# Shaping a nanobody for a bacterial Roadblock/LC7 protein

How does a binder cover a surface where greasy and charged groups lie side by side? On this bacterial Roadblock/LC7 family protein, the site mixes valine, methionine and leucine with acidic side chains and exposed loop backbone. Burying the hydrophobic groups is generally favorable, but polar groups that lose their water need new partners.

The target sequence: MSLDKGLQKVMSEVPGCIACGYVDMVSGMNLGVKTVESHPAEVIELVAAATAEMFQGQTISMIERLFKKARGVKDDGSHFINEIIFTSGNLIHVMLRGKKHTEHALVVVCPTSTNLGMALSKARLVLESVENSL

The starting nanobody: QVQLQESGGGLVQPGGSLRLSCAASGFDFSKNVMYWVRQAPEKGLEWVSTIKGDGKSKYYKDSVKGRFTVSRDNAKNTLYLQMNSLKPEDAAQYYCAAYHRGGGGRNDYRGQGTQVTVSS

Predicted structure:
């Protein structure tokens, strides 16, 4: 239906989710964001840019091209990284590349007290709903 | 050298319409995903719309869905944004943008922008 409703579904279905976003990794921009707490717009924009950089920034893209060239593989524009999971401070970040829209990523943020396996499982299940809400 | 030049902005009343154009040169326009973004005074850059190279896949920020239509003419290397039912919150500097690499770069290519003002 709408991306806002898709992201609301993420907030309700992923345990402990305090923020989520849907990022266009080509531009490094948010297509939509939901958070429990308000944040300065600059911070939200930087998180989206960081997501795009981690998945397919200059360094990762260079490695992808060199690896494909070294193996004699045709450069089909595909990217190496499908999921990124890391902690920062008291937060867990789960970032999932879209299946339908591989240029997009769903970003989910939870406290470190959250059951990671459950959060990851639920985020994977809801990803399709978010992609379809676009 | 990549060049993007926006035009078509102006002053309209709430409920009015404007059609923005973006003339592109210096890159393979038809192979690039194109974006409309906007920036109001003292605010960050905000995504408005995306259109893929073939002109068929189009996406819009929720607040503009049903009011704005993005399109492109690949033969003329021109991007368009039809803005209907304009609201005061739509007032901003509008930019067309393209991103040459596989991501991580917000500012690869963007024009000078065109101002949209919606008087209350």

All structures and effects on binding described here come from a computer model's assessment of the interface, not from measurement. Residues are numbered sequentially along each chain, without an antibody numbering scheme. Each variant is compared with the parent sequence, meaning the best design up to that point.

## 1. What does Y99N do in CDR3?

It brings a large predicted loss. The binder's Tyr99 rests against Val26 and Ser27 in a target loop. Asn99 still meets Val26 and hydrogen-bonds to its backbone, but it loses Ser27, and the nanobody shifts. The new bond apparently cannot replace the broad surface of the ring.

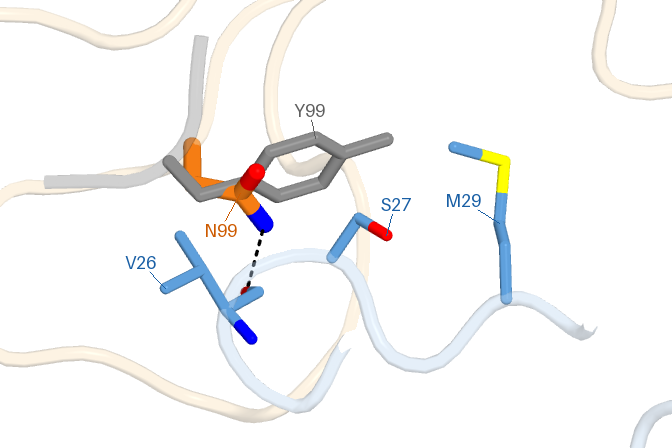
Y99N, with the old side chain in gray, the new one in orange, and target residues Val26, Ser27 and Met29 in blue. In every panel, a dashed line is a polar contact in that particular model; the discussion ignores those that don't recur across predictions.

## 2. How does R101N, further along CDR3, fare?

The variant is predicted to bind much more weakly. The binder's Arg101 only grazes target Val26, and with asparagine the model cannot place the nanobody reliably. So faint a contact does not explain the loss, though arginine's charge may matter near this acidic site.

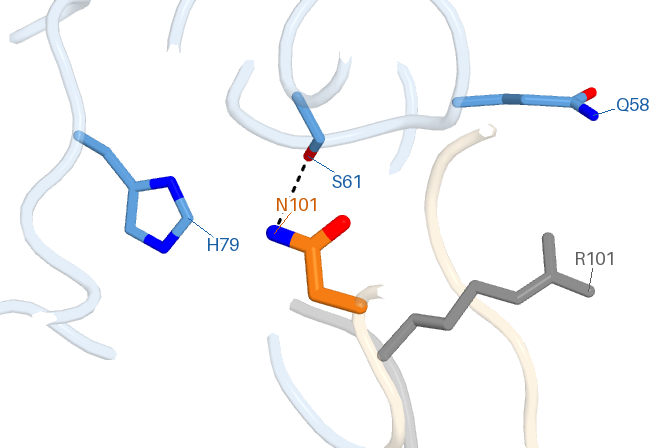
R101N, shown with target residues Gln58, Ser61 and His79.

## 3. What if R101E reverses the charge there?

This change is expected to hurt badly. Arginine's light touch on target Val26 disappears, and the binder's Glu101 finds no lasting partner. Asparagine and glutamate both remove a long, positive side chain, which may be their shared problem.

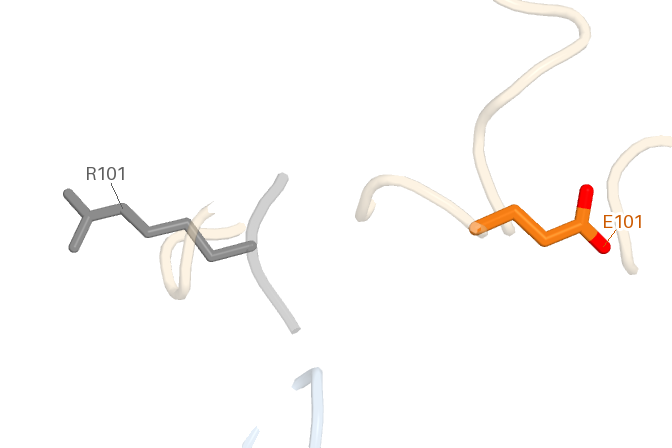
R101E, with the old binder laid onto the new pose and no target residue close enough to draw.

## 4. What comes of shortening another CDR3 arginine with R106S?

It is predicted to destabilize the complex severely. The binder's Arg106 lies against target Gly28, whereas the serine variant has no dependable binding arrangement. Serine may lack the reach or the charge needed to hold this part of CDR3 against the target.

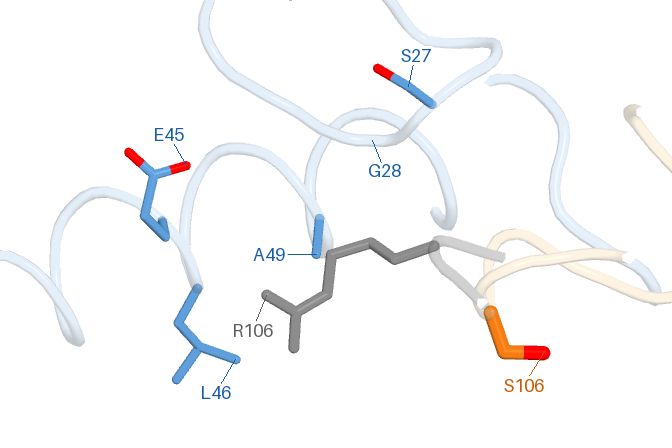
R106S, with target residues Ser27, Gly28, Glu45, Leu46 and Ala49.

## 5. How does CDR3 respond to the ring added by G104F?

The result is a large predicted loss. The binder's Gly104 brushes target Met25, Val26 and Ala52, while Phe104 makes a backbone hydrogen bond to target Gln58 in a shifted pose. Binder Trp47 gains a hydrogen bond to target Asp24, binder Tyr59 meets target His104, and binder Arg101 forms a salt bridge with target Glu64.

In exchange, binder Tyr35 loses its hydrogen bond and packing with target Asp24, and binder Tyr59 leaves target Leu134. The original contacts seem to be worth more than their replacements, or the loop may need glycine's flexibility.

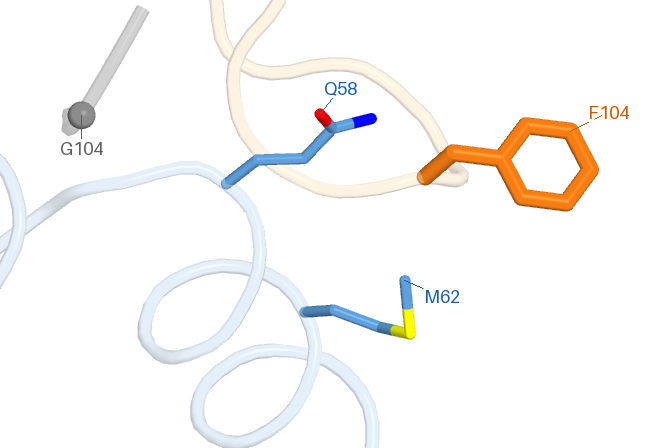
G104F near target Gln58 and Met62, with the old binder laid onto the new pose.

## 6. What is the effect of Y35N in CDR1?

Binding is predicted to be far weaker. The binder's Tyr35 hydrogen-bonds to target Asp24 and packs against both that residue and target Ser27. With Asn35, the model finds no convincing placement. An amide can donate a hydrogen bond too, but this one is probably too short to span the gap.

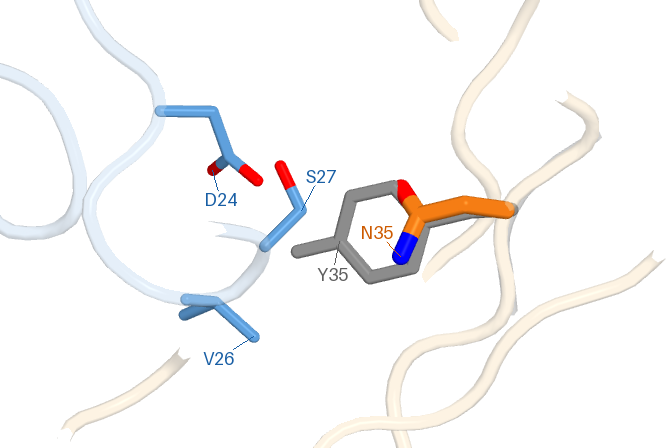
Y35N beside target residues Asp24, Val26 and Ser27.

## 7. How does CDR3 respond to the branched side chain of G105I?

This variant is predicted to bind more tightly, and it becomes the parent sequence. The binder's Gly105 has no consistent contact, while Ile105 just reaches target Gln58 and the pose shifts. That touch hardly accounts for the gain. Isoleucine may instead steer a glycine-rich loop toward a shape that suits the target.

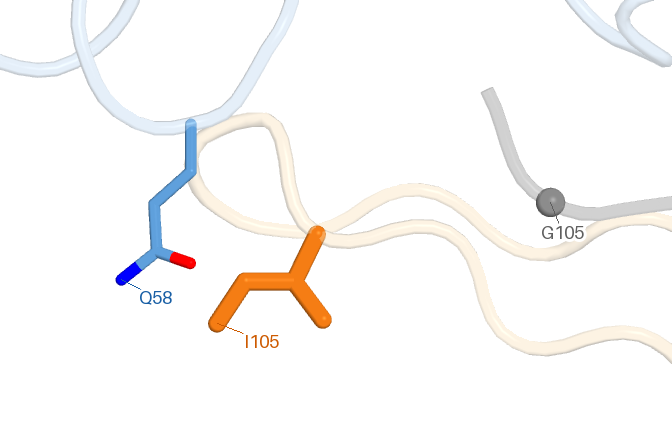
G105I near target Gln58, with the old binder overlaid on the new pose.

## 8. What happens when Y35I makes the CDR1 position aliphatic?

It is expected to hurt greatly. In the new parent sequence, Tyr35 still bonds to target Asp24 and lies against target Ser27, but the isoleucine variant cannot be positioned with confidence. Isoleucine offers a carboxylate no hydrogen bond, which suggests that hydrophobic bulk is not enough here.

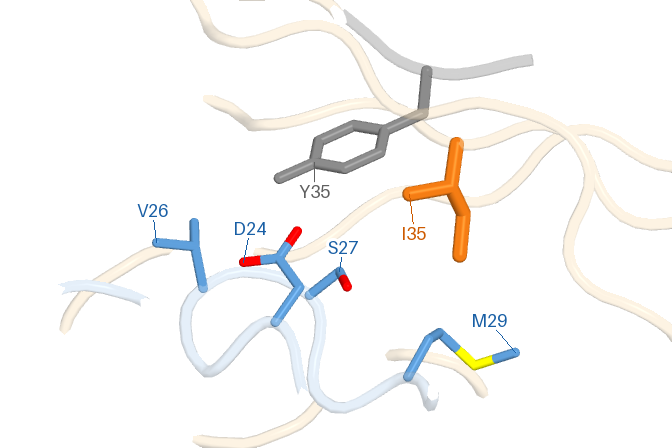
Y35I among target residues Asp24, Val26, Ser27 and Met29.

## 9. Where does a different branching pattern, Y35L, lead?

It leads to a large predicted loss. The contacts of binder Tyr35 with target Asp24 and Ser27 give way to an uncertain pose. Leucine branches farther from the backbone than isoleucine, so the trouble more likely lies in the missing ring and hydroxyl than in the branch point.

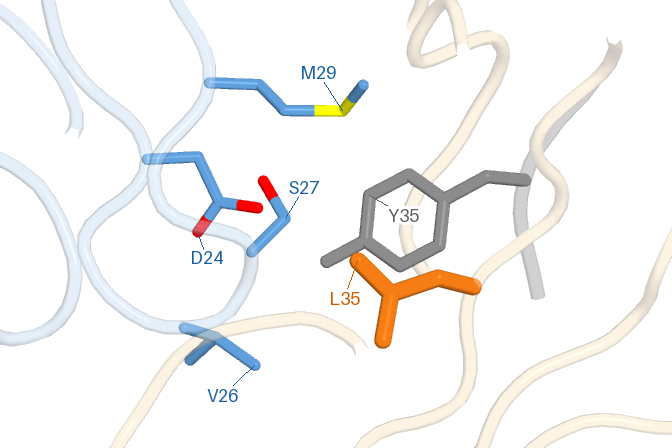
Y35L, with the target's Asp24, Val26, Ser27 and Met29.

## 10. How does Y99T affect the complex?

It is predicted to destabilize it strongly. In the parent sequence, Tyr99 of CDR3 covers target Val26, Ser27 and Met29, and with threonine no trustworthy pose emerges. Threonine keeps a hydroxyl but, like asparagine, is small, again suggesting that the ring's surface is what counts.

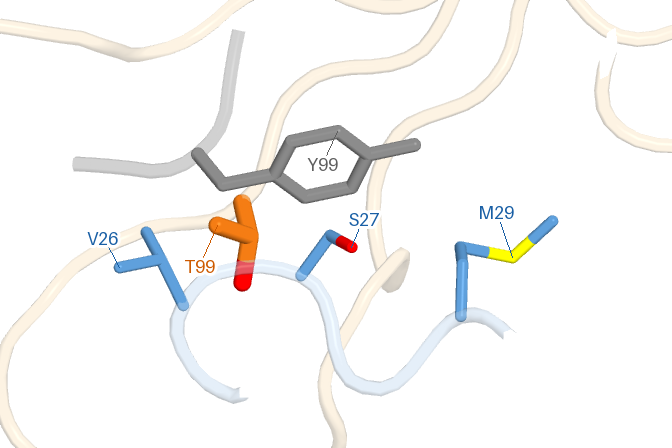
Y99T next to target residues Val26, Ser27 and Met29.

## 11. What about the neighboring change, H100Q?

It is expected to help, and it joins G105I in the parent sequence. Neither His100 nor Gln100 of the binder keeps up any contact with the target, so the contacts do not explain the gain. An indirect effect on the shape of CDR3 is possible.

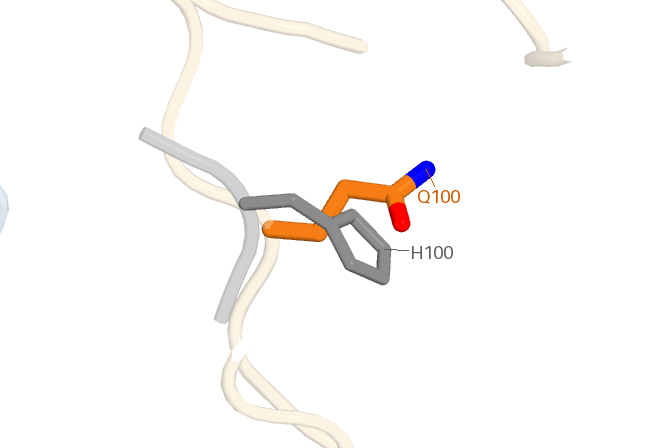
H100Q, with no target residue near enough to be drawn.

## 12. What does a proline do to CDR3 in G104P?

The variant is predicted to bind far more weakly. The binder's Gly104 now skims target Arg65, whereas Pro104 skims target Glu53 in a shifted pose. Binder Tyr35 picks up target Met29, but binder Arg101 loses a hydrogen bond to the backbone of target Val26, and binder Arg106 comes away from target Gln58. As with phenylalanine, contacts change elsewhere, so the loop may depend on glycine's small size or backbone freedom.

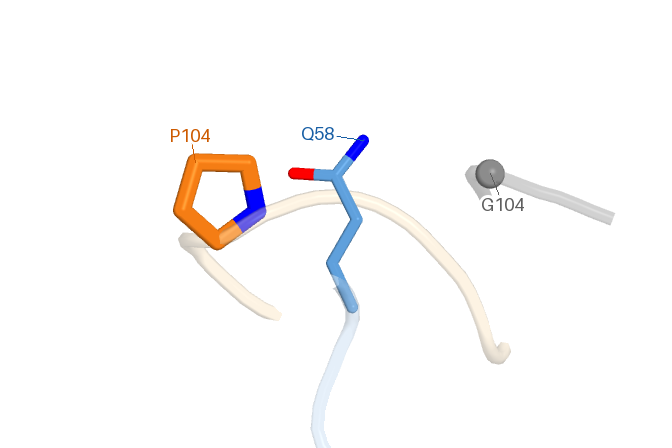
G104P near target Gln58, with the old binder superimposed on the new pose.

## 13. How does K52R, which keeps the charge in CDR2, turn out?

It gives a large predicted loss. The binder's Lys52 forms a salt bridge with target Glu103. Arginine could in principle do the same, yet the model is unsure how this variant sits. Its wide, flat guanidinium group may not fit where lysine's compact amine does.

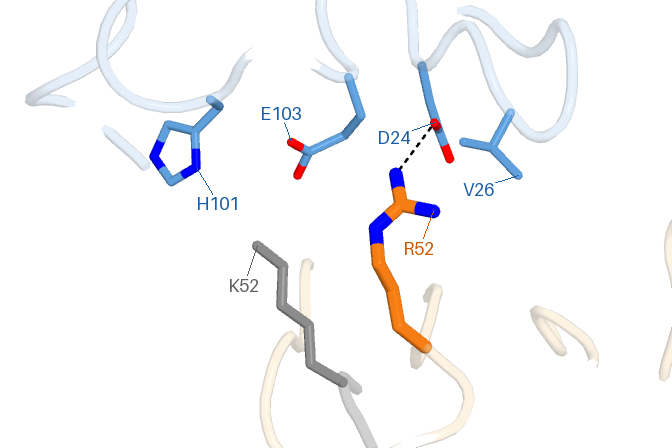
K52R, with target residues Asp24, Val26, His101 and Glu103.

## 14. What follows from Y59Q, also in CDR2?

The change is expected to hurt considerably. The binder's Tyr59 nestles against target His101 and Leu134, and the glutamine variant has no well-defined pose. A flat ring can pack with both a histidine and a leucine, a role that a flexible, polar amide probably fills poorly.

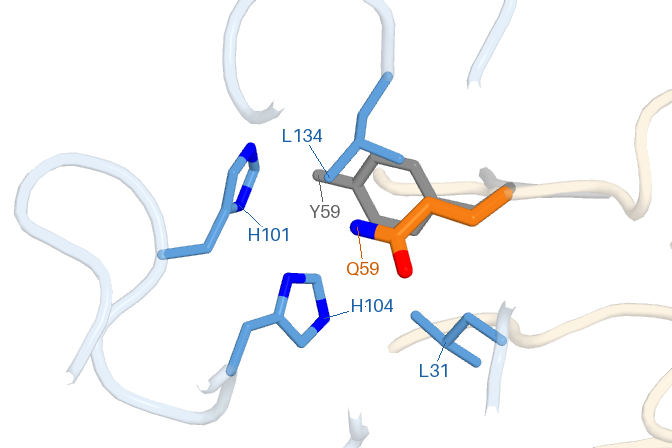
Y59Q amid target residues Leu31, His101, His104 and Leu134.

## 15. What does the charge reversal R106E do in CDR3?

It is predicted to destabilize the complex sharply. In the current parent sequence, Arg106 forms a salt bridge with target Glu53, hydrogen-bonds to the backbone of target Gln56 and lies along target Gly57 and Gln58. With glutamate, the placement becomes unreliable. A carboxylate would probably repel Glu53 and, like serine, cannot supply a positive charge at long reach.

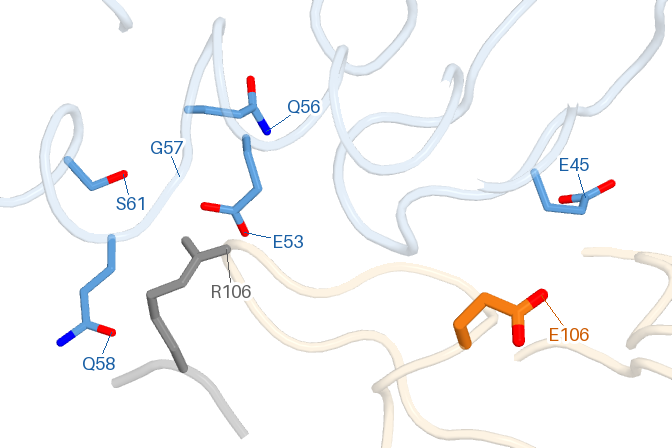
R106E, with the variant laid onto the earlier design's pose, beside target Glu45, Glu53, Gln56, Gly57, Gln58 and Ser61.

## 16. How does an acid fare in CDR1 with Y35D?

Much weaker binding is predicted. Where binder Tyr35 bonds to target Asp24 and touches target Ser27, aspartate leaves the model without a clear arrangement. Like the earlier replacements it removes the ring and its hydroxyl, and it may add repulsion from Asp24.

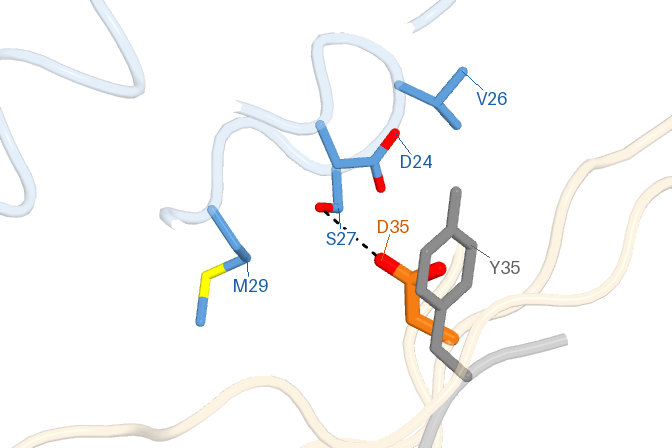
Y35D, shown with target Asp24, Val26, Ser27 and Met29.

## 17. What if R101M puts a long, neutral side chain in CDR3?

The predicted loss is large. The binder's Arg101 hydrogen-bonds to the backbone of target Val26, while Met101 makes only glancing contact with target Gln56 and Ser61. Binder Arg106 also loses its packing on target Gln58. Taken with asparagine and glutamate, this suggests that length alone is insufficient and that arginine's charged, hydrogen-donating tip matters.

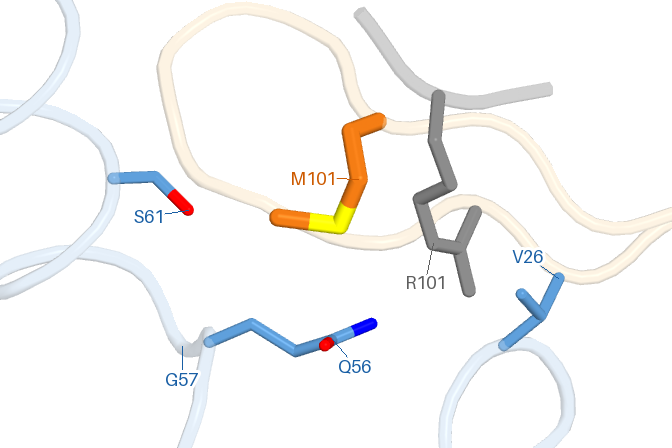
R101M, with target residues Val26, Gln56, Gly57 and Ser61.

## 18. What does a different aromatic ring do in Y35H?

It is expected to hurt a great deal. The hold of binder Tyr35 on target Asp24 and Ser27 is replaced by a pose too uncertain to interpret. Histidine is aromatic and can donate a hydrogen bond, but it is shorter, so the position seems to require tyrosine's particular reach and geometry.

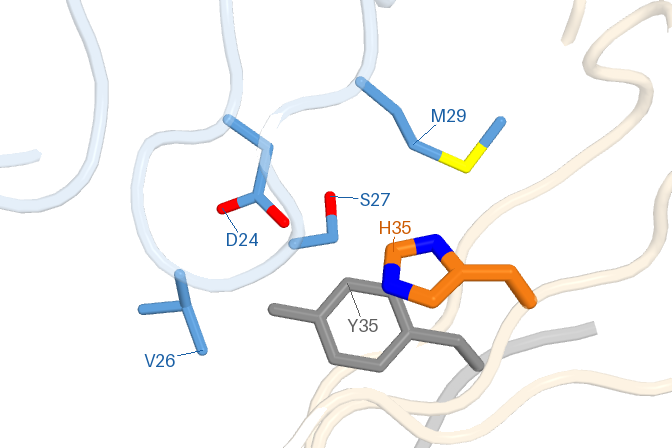
Y35H alongside target residues Asp24, Val26, Ser27 and Met29.

## Which design comes out best?

The best design is G105I+H100Q. It is predicted to bind much more tightly than the starting nanobody, and its interface is modelled with confidence.

Its sequence: QVQLQESGGGLVQPGGSLRLSCAASGFDFSKNVMYWVRQAPEKGLEWVSTIKGDGKSKYYKDSVKGRFTVSRDNAKNTLYLQMNSLKPEDAAQYYCAAYQRGGGIRNDYRGQGTQVTVSS

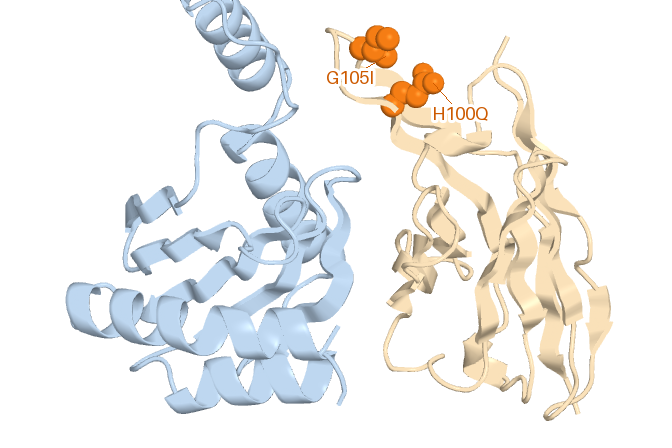
The whole final complex, with the target in pale blue, the binder in pale orange and the side chains changed by G105I+H100Q as orange spheres.

## What does this target want from a binder?

The predictions favor aromatic side chains around the target's strand and loop from Asp24 to Leu31. Binder Tyr35 supplies both packing and a hydrogen bond to target Asp24, and binder Tyr99 covers target Val26 and Ser27. Elsewhere, binder Tyr59 lies against target His101 and Leu134.

They also favor precisely placed positive groups: binder Lys52 at target Glu103, binder Arg106 at target Glu53 and the following loop, and binder Arg101 at the backbone of target Val26. Within CDR3, they prefer glutamine at 100, glycine at 104 and isoleucine at 105, probably for loop shape, since these residues make little or no direct contact.

The binder's framework takes part too, although no variant tests it. Its Val37 and Trp47 cover target Met29, with Trp47 also on target Leu31. Its Asp62 bonds to the backbone of target Leu3 and Asp4, despite the latter's like charge, and its Lys65 bonds to the backbone of target Ser133.

The predictions argue against replacing the interface tyrosines with smaller side chains, neutralizing or reversing the CDR3 arginines, exchanging binder Lys52 for arginine, and putting a bulky or rigid residue at binder position 104.